The starting design was a 118-residue nanobody set against a DUF3060 domain-containing protein from Mycolicibacterium, with all three CDRs and some framework lying across the target's strands and loops. The structures and binding effects described here come from computational predictions, not measurements.

Target sequence: MAAAGVIALPLALTVGMPGAAAKNGDTHVTGQGIEQTLDCNNSTLFVNGTDIHVNALGTCWAVTVQGSSNVVVADNVINDITVYGYDQTVFYKNGDPLLVDRGRELQMTNQIARVPA

Starting nanobody: QVQLVESGGGLVQAGGSLRLSCAASGSVSSLKMIGWYRQAPGKERELVAAIIIRHGVLYYADSVKGRFTISRDNAKNTVYLQMNSLKPEDTAVYYCAAYDRYSDTTYWGQGTQVTVSS

The two are predicted to dock like this:
């Protein structure tokens, strides 16, 4: 179970100041052929394996995908989407993350794309 | 190296249904994703529904969830878009598109007009 509680990043706050949401640890999905729906809950989502499908609800601080032929569909990504390996697919519906494709295999590409919500 | 031929568009009254077909031919084994885009006059082409072929994972835009269903007939290399409860805002040219896993190339069909009258 990758769900973690919300952790607010403390600022030098007084009553009435808005707080920034902190990233909420890491969420890991590792293996082969896993299909999972989860609430990212401001965590960094790490997907590592083969033929994994994650439907990431809520807000991910970041998404990192390693391996091959994995699919991530994320509602909202804040900081970055980083993909290693090949034949990976990451769709995101909202956010303005930095997109980083570090694929090592030249025969297949990775796909990182914003899609309509 | 991949050709896509759409059919099934037309004029329909609001609340009605249409079924679009996209027949794929050529090097279809290289395809990673097949989907439907639409473009209304003066608007950007937007993804409406897609199938990621290896996993059968389905994507739908929020504007069509519950009304549109994408499906695939592997034997005929054909993808369908069943459009129910059509609204005037669904009026657009609908394009079948396929994404090639090896060349980062998107193949496009010629488009089929869907017009929904109120």
């Amino acid at each position: 179970m990758a769900a973690a509680g919300v952790i607010a990043l403390p600022l030098a706050l007084t009553v009435g100041m808005p707080g920034a949401a902190a990233k909420n640890g890491d969420t890991h999905v590792t293996g082969q052929g896993i299909e999972q729906t989860l609430d990212c809950n401001n965590s960094t989502l790490f997907v590592n394996g083969t033929d994994i499908h994650v439907n990431a609800l809520g807000t991910c601080w970041a998404v990192t995908v390693q391996g091959s032929s994995n699919v991530v569909v994320a509602d909202n990504v804040i900081n970055d989407i980083t993909v290693y390996g090949y034949d990976q697919t990451v769709f995101y519906k909202n956010g303005d993350p930095l997109l980083v494709d570090r694929g090592r295999e030249l025969q297949m590409t990775n796909q990182i794309a914003r899609v309509p919500a | 190296q991949v050709q896509l031929v759409e059919s099934g568009g037309g004029l329909v009254q609001a609340g009605g249904s249409l079924r679009l077909s996209c027949a794929a031919s050529g090097s279809v084994s290289s395809l990673k994703m097949i989907g439907w885009y639409r473009q209304a006059p003066g608007k950007e082409r937007e993804l409406v529904a897609a199938i990621i072929i290896r996993h059968g994972v389905l994507y739908y835009a929020d504007s069509v969830k519950g009304r549109f269903t994408i499906s695939r007939d592997n034997a005929k290399n054909t993808v369908y878009l069943q459009m129910n409860s059509l609204k005037p805002e669904d009026t657009a040219v609908y394009y079948c598109a396929a994404y090639d896993r090896y060349s980062d190339t998107t193949y496009w069909g010629q488009g089929t007009q869907v017009t929904v009258s109120s």

Numbering runs sequentially along each chain, not by an antibody scheme. In the binder's CDR1, Lys32 formed a salt bridge with target Asp87, and Met33 rested on Phe91. In CDR2, Ile52 covered target Val71 and Thr89, Arg54 and His55 met Asp51 and Ser69, and Tyr59 lay against Val115 and Pro116. CDR3 followed the target from Met108 to Gln111. This design was the first parent sequence, the best so far against which a trial was judged.

With R54S, the predicted association with the target deteriorated. Binder Arg54 had formed a salt bridge with target Asp51 and leaned on Ser69, whereas serine kept no steady contact. It was probably too short to reach, and it offered the aspartate no opposite charge.

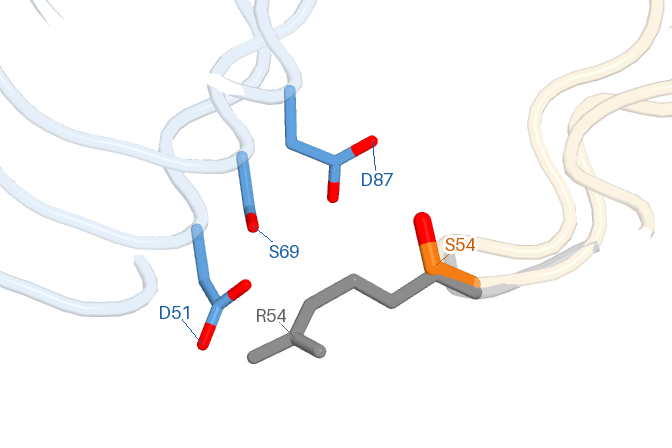
R54S beside target Asp51, Ser69 and Asp87, with the old side chain in gray, the new one in orange and target residues in blue. The close-ups each come from a single predicted structure, whose polar contacts are dashed; the text follows the consensus of the predictions, so the two can differ.

The R54S+Y99R variant was predicted to perform far worse than the parent sequence. It gave up the same salt bridge along with binder Tyr99's packing against target Gln111, and no reliable binding pose emerged. Since R54S alone had cost less, Y99R probably added to the damage.

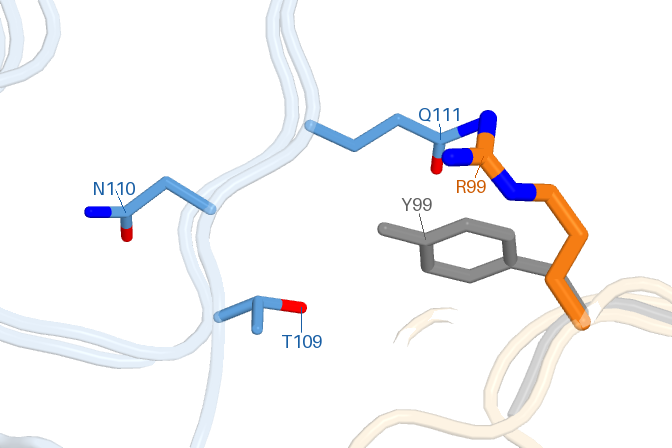
Y99R, laid onto the parent's pose, near target Thr109, Asn110 and Gln111.

I52T came out as probably much looser than the parent sequence. Binder Ile52 had sat on target Val71 and Thr89, and the threonine variant could not be placed with confidence. A smaller, more polar side chain presumably covered this strand surface poorly.

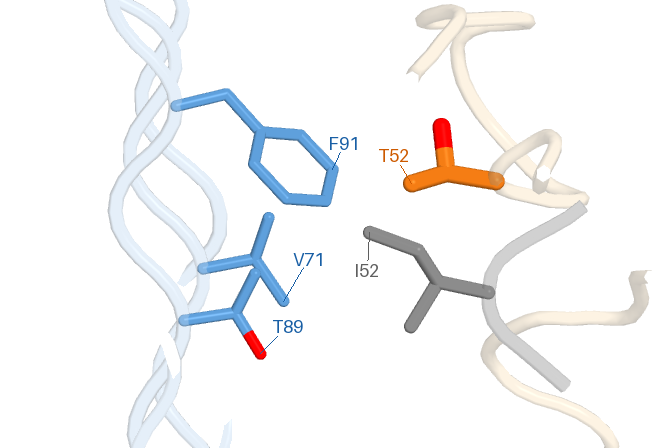
I52T with target Val71, Thr89 and Phe91.

With I52V+R54L, modelled association fell sharply, leaving no dependable pose. Valine trimmed the side chain facing target Val71 and Thr89, while leucine removed the charge facing Asp51. This trial could not separate the two effects.

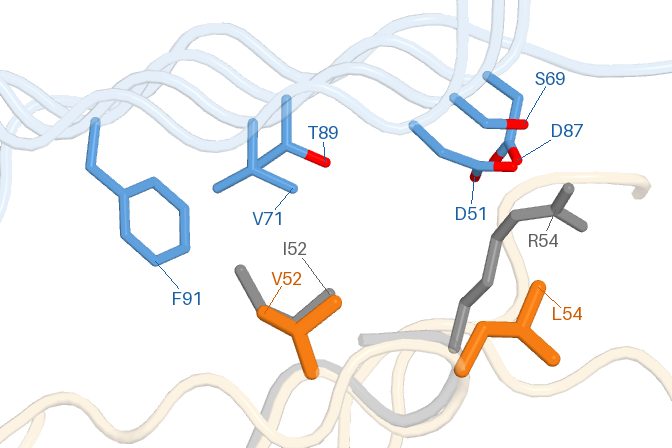
I52V+R54L, laid onto the parent's pose, near target Asp51, Ser69, Val71 and Thr89.

Against the target, the H55N variant performed far worse than the parent sequence in the predictions. Binder His55 had hydrogen-bonded to target Asp51 and the Ser69 backbone while touching Val71. Asparagine can also form hydrogen bonds, but without a trustworthy pose it was unclear why it made such a poor substitute.

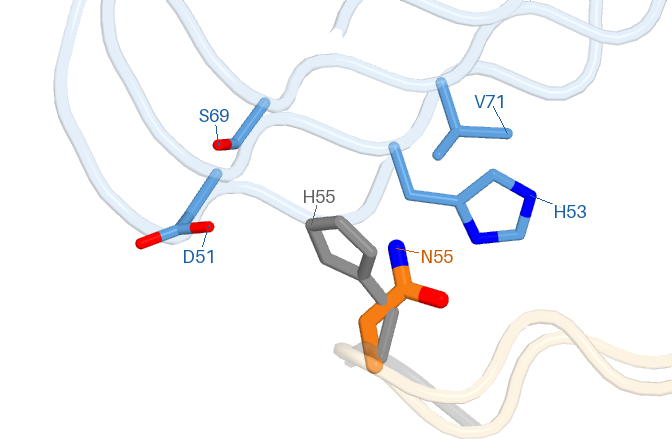
H55N, laid onto the parent's pose, among target Asp51, His53, Ser69 and Val71.

Y99N+Y102L was predicted to bind more loosely than the parent sequence. The binder's tyrosines had rested on target Gln111 and Met108, but Asn99 only grazed Gln111 and Leu102 only brushed Thr109. Binder Arg101 also lost a backbone hydrogen bond to Thr109. A new salt bridge from binder Asp104 to target Arg104 apparently did not make up the difference.

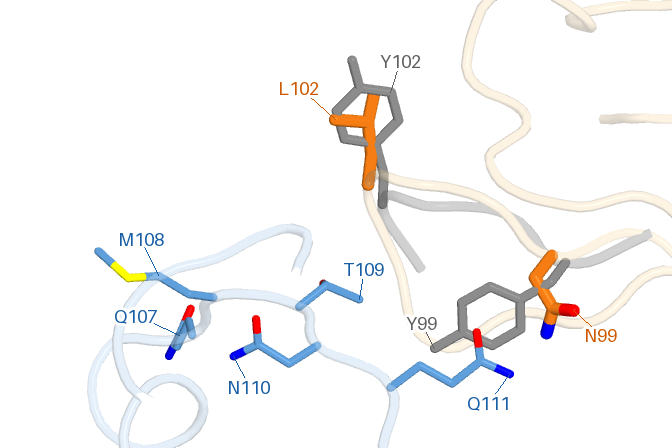
Y99N+Y102L along the target stretch from Gln107 to Gln111.

With M33Q+H55S, the predicted association improved. Binder position 33 traded methionine's packing on target Phe91 for a glutamine hydrogen bond to Gln111, a natural pairing of two amides. Ser55 gave up histidine's hydrogen bonds and scarcely reached target Val71. Elsewhere, binder Lys32 gained a hydrogen bond to the Asp87 backbone, while Ile52 and Val57 settled against target Phe91 and Val71, respectively. The small serine may have let its neighbours fit more closely, but neither mutation was tried alone, so the credit belonged to the pair. Both were carried into the new parent sequence.

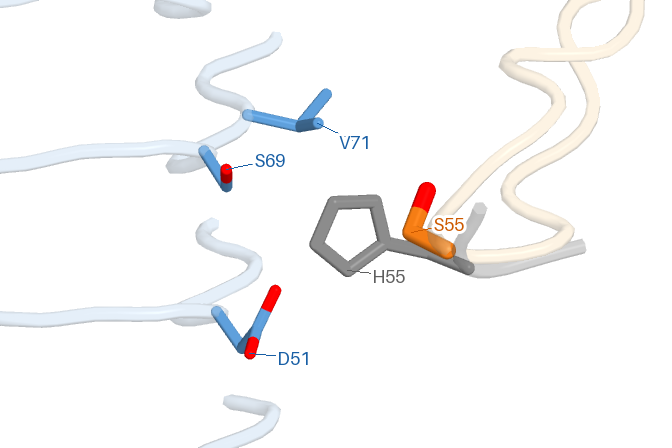
H55S beside target Asp51, Ser69 and Val71.

The R54N+Y59D variant was predicted to fare far worse than this new parent and had no convincing pose. Besides removing the charge opposite target Asp51, it took away binder Tyr59, which had covered Phe91, Val115 and Pro116 and hydrogen-bonded to the Pro116 backbone. A short, charged aspartate seemed ill suited to that hydrophobic patch.

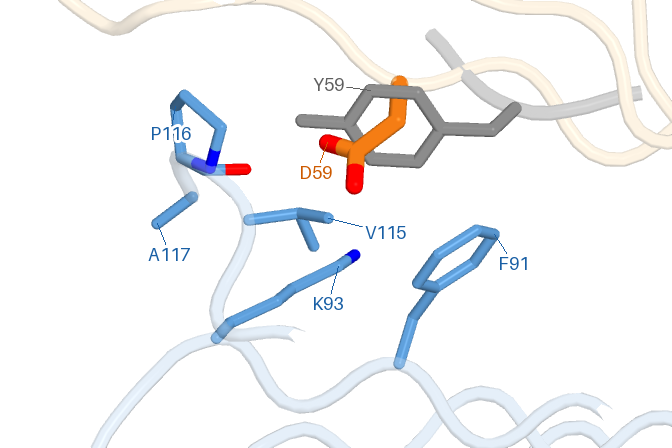
Y59D with target Phe91, Lys93, Val115 and Pro116.

R54H+Y59V registered as probably much looser than the parent sequence, and its placement was uncertain. Histidine is shorter than arginine and mostly neutral, making it a less likely partner for target Asp51. Valine kept binder position 59 hydrophobic but lacked tyrosine's broad ring and hydroxyl. Either loss could have mattered.

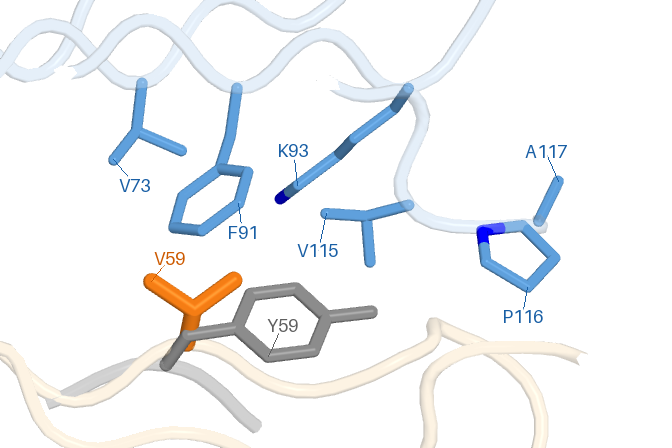
Y59V near target Val73, Phe91, Val115 and Pro116.

With R54L, computed association deteriorated steeply, and no reliable pose remained. In the parent, binder Arg54 both paired with target Asp51 and hydrogen-bonded to Ser69. A leucine side chain can do neither, which suggested that bulk alone was not enough here.

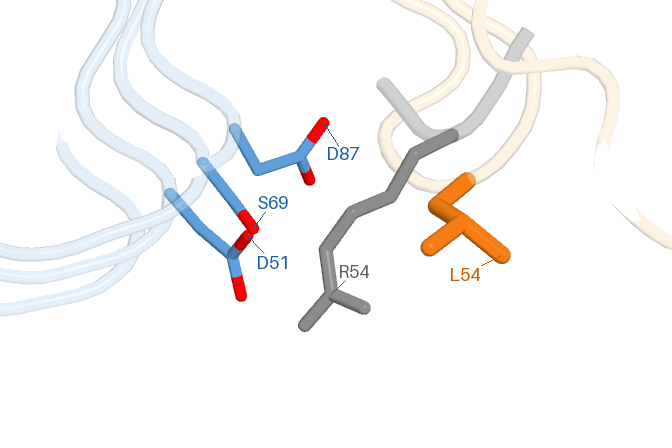
R54L beside target Asp51, Ser69 and Asp87.

Against the target, the I52Q+D100L variant was predicted to do far worse than the parent sequence. Binder Gln52 kept isoleucine's contact with target Val71 but lost Phe91. The Gln33 hydrogen bond to target Gln111 disappeared too, as did some packing by binder Arg54 and Val57. Position 100 hardly touched target Thr109 before or after, so suspicion fell on the polar Gln52, though Leu100 could have altered the shape of CDR3.

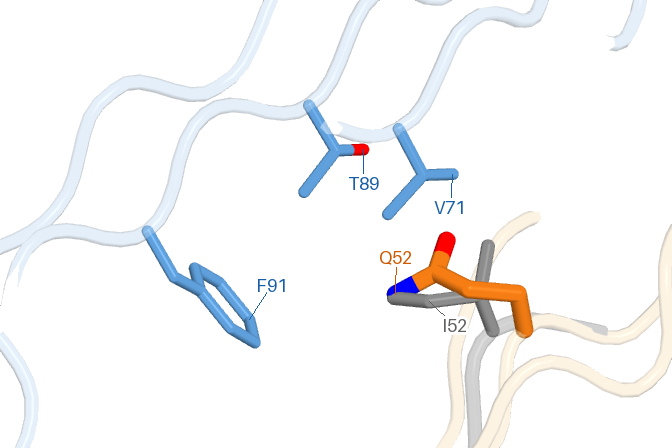
I52Q with target Val71, Thr89 and Phe91.

D104Y was predicted to bind much more tightly than the parent sequence. Binder Asp104 had formed a salt bridge with the target's Arg104. Tyrosine instead lay against that arginine and Thr109, and hydrogen-bonded to the Thr109 backbone. Binder Lys32, Leu47 and Ile52 also gained packing, although Arg101 lost a backbone hydrogen bond. An aromatic ring offers arginine a broad surface, and this, together with the new hydrogen bond, plausibly outweighed the charge pair. D104Y joined M33Q+H55S in the parent sequence.

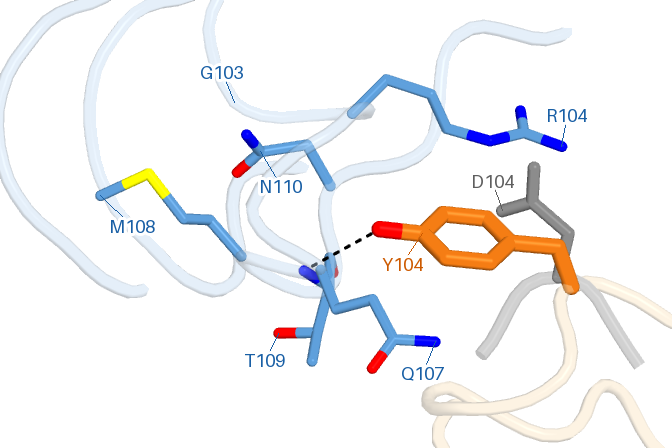
D104Y beside the target loop containing Arg104, Met108 and Thr109.

With R54S+Y99R on the updated parent, predicted association dropped sharply. Binder Ser54 lost target Asp51 and Ser69 and merely brushed Asp87, while Arg99 still rested on Gln111 as tyrosine had. Binder Lys32 and Leu47 shed contacts as well. Having Tyr104 in place did not make this pair tolerable.

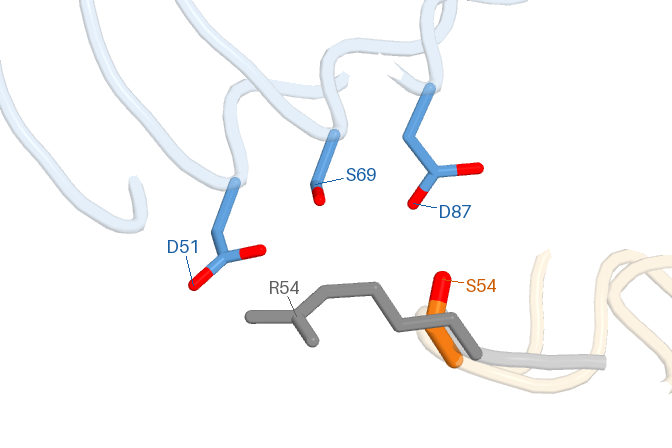
R54S near target Asp51, Ser69 and Asp87.

The V57M variant performed far worse than the parent sequence in the modelling. Methionine kept valine's contacts with target His53 and Val71 and added Val73. Binder Arg54 gained a salt bridge to Asp87 and Ser55 reached His53, while Tyr104 lost its packing on target Thr109. These contacts did not explain so large a drop.

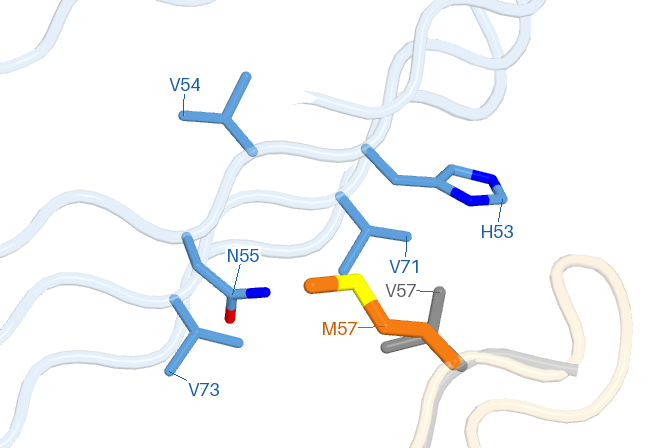
V57M among target His53, Val71 and Val73.

Q33M+R54S looked likely to bind much more loosely than the parent sequence, with no credible pose. Restoring methionine removed the binder amide that hydrogen-bonded to target Gln111, and serine removed the partner for Asp51. Because R54S was already unfavorable alone, the cost of the reversion remained unknown.

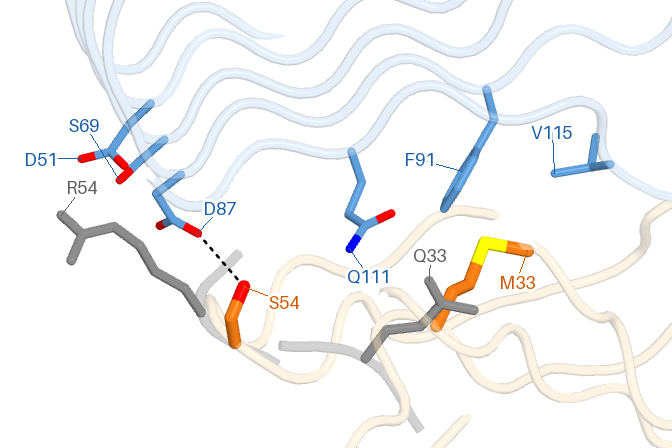
Q33M+R54S with target Asp51, Ser69, Phe91 and Gln111.

With Y99E+Y104Q, modelled association weakened greatly, and the binder could not be placed reliably. Its Tyr99 had rested on target Gln111, and its Tyr104 on Arg104 and Thr109. Flexible polar side chains probably could not replace those ring surfaces, though each mutation's share was unresolved.

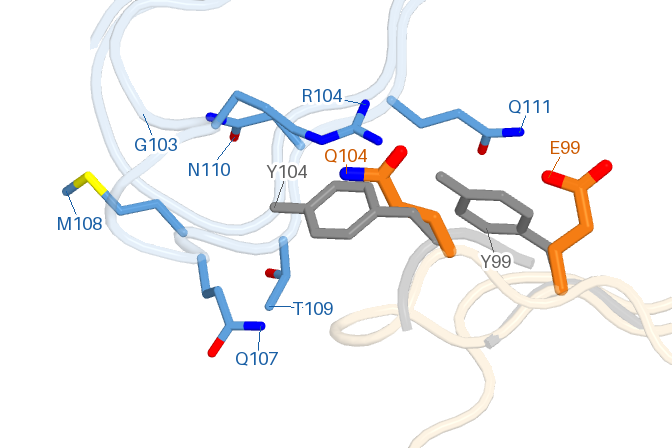
Y99E+Y104Q, laid onto the parent's pose, near target Arg104, Thr109 and Gln111.

Against the target, the Y59G variant was predicted to perform far worse than the parent sequence and yielded no settled pose. Glycine removed the whole side chain that had covered target Phe91, Val115 and Pro116, and may also have loosened the backbone. As a lone mutation, it suggested that binder Tyr59 mattered in its own right.

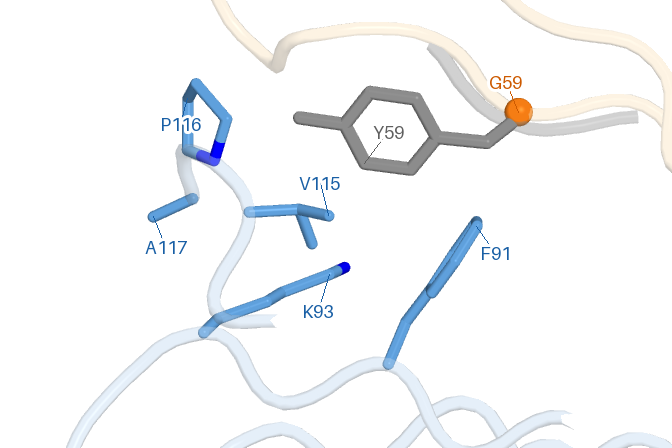
Y59G, laid onto the parent's pose, near target Phe91, Val115 and Pro116.

The best design overall was M33Q+H55S+D104Y. It had a confidently modelled interface and was predicted to bind far better than the starting nanobody.

Final sequence: QVQLVESGGGLVQAGGSLRLSCAASGSVSSLKQIGWYRQAPGKERELVAAIIIRSGVLYYADSVKGRFTISRDNAKNTVYLQMNSLKPEDTAVYYCAAYDRYSYTTYWGQGTQVTVSS

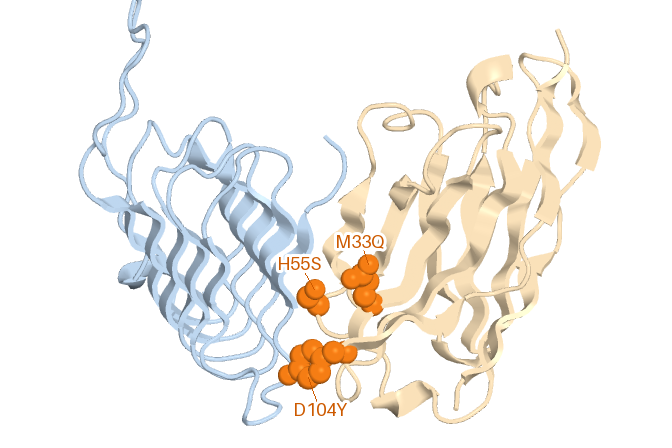
The whole final complex, with the target in pale blue, the binder in pale orange and the side chains changed by M33Q+H55S+D104Y as orange spheres.

For this target, the predictions favored a binder with hydrophobic cover and well-placed polar partners. CDR2 did best with isoleucine at 52 over target Val71, Thr89 and Phe91, a long, positive arginine at 54 for Asp51, a compact valine at 57, and tyrosine at 59 across Phe91, Val115 and Pro116. In CDR1, Lys32 paired with target Asp87, though it was never varied, and glutamine at 33 was favored in combination with a small serine at 55. In CDR3, tyrosine at 104 suited the target's Arg104 and Thr109, while the case for tyrosine at 99 rested only on paired mutations. The changes to avoid, by these predictions, were removing the charge at 54, making 52 smaller or polar, lengthening 57 to methionine, putting asparagine at 55 and stripping away the interface's aromatic rings.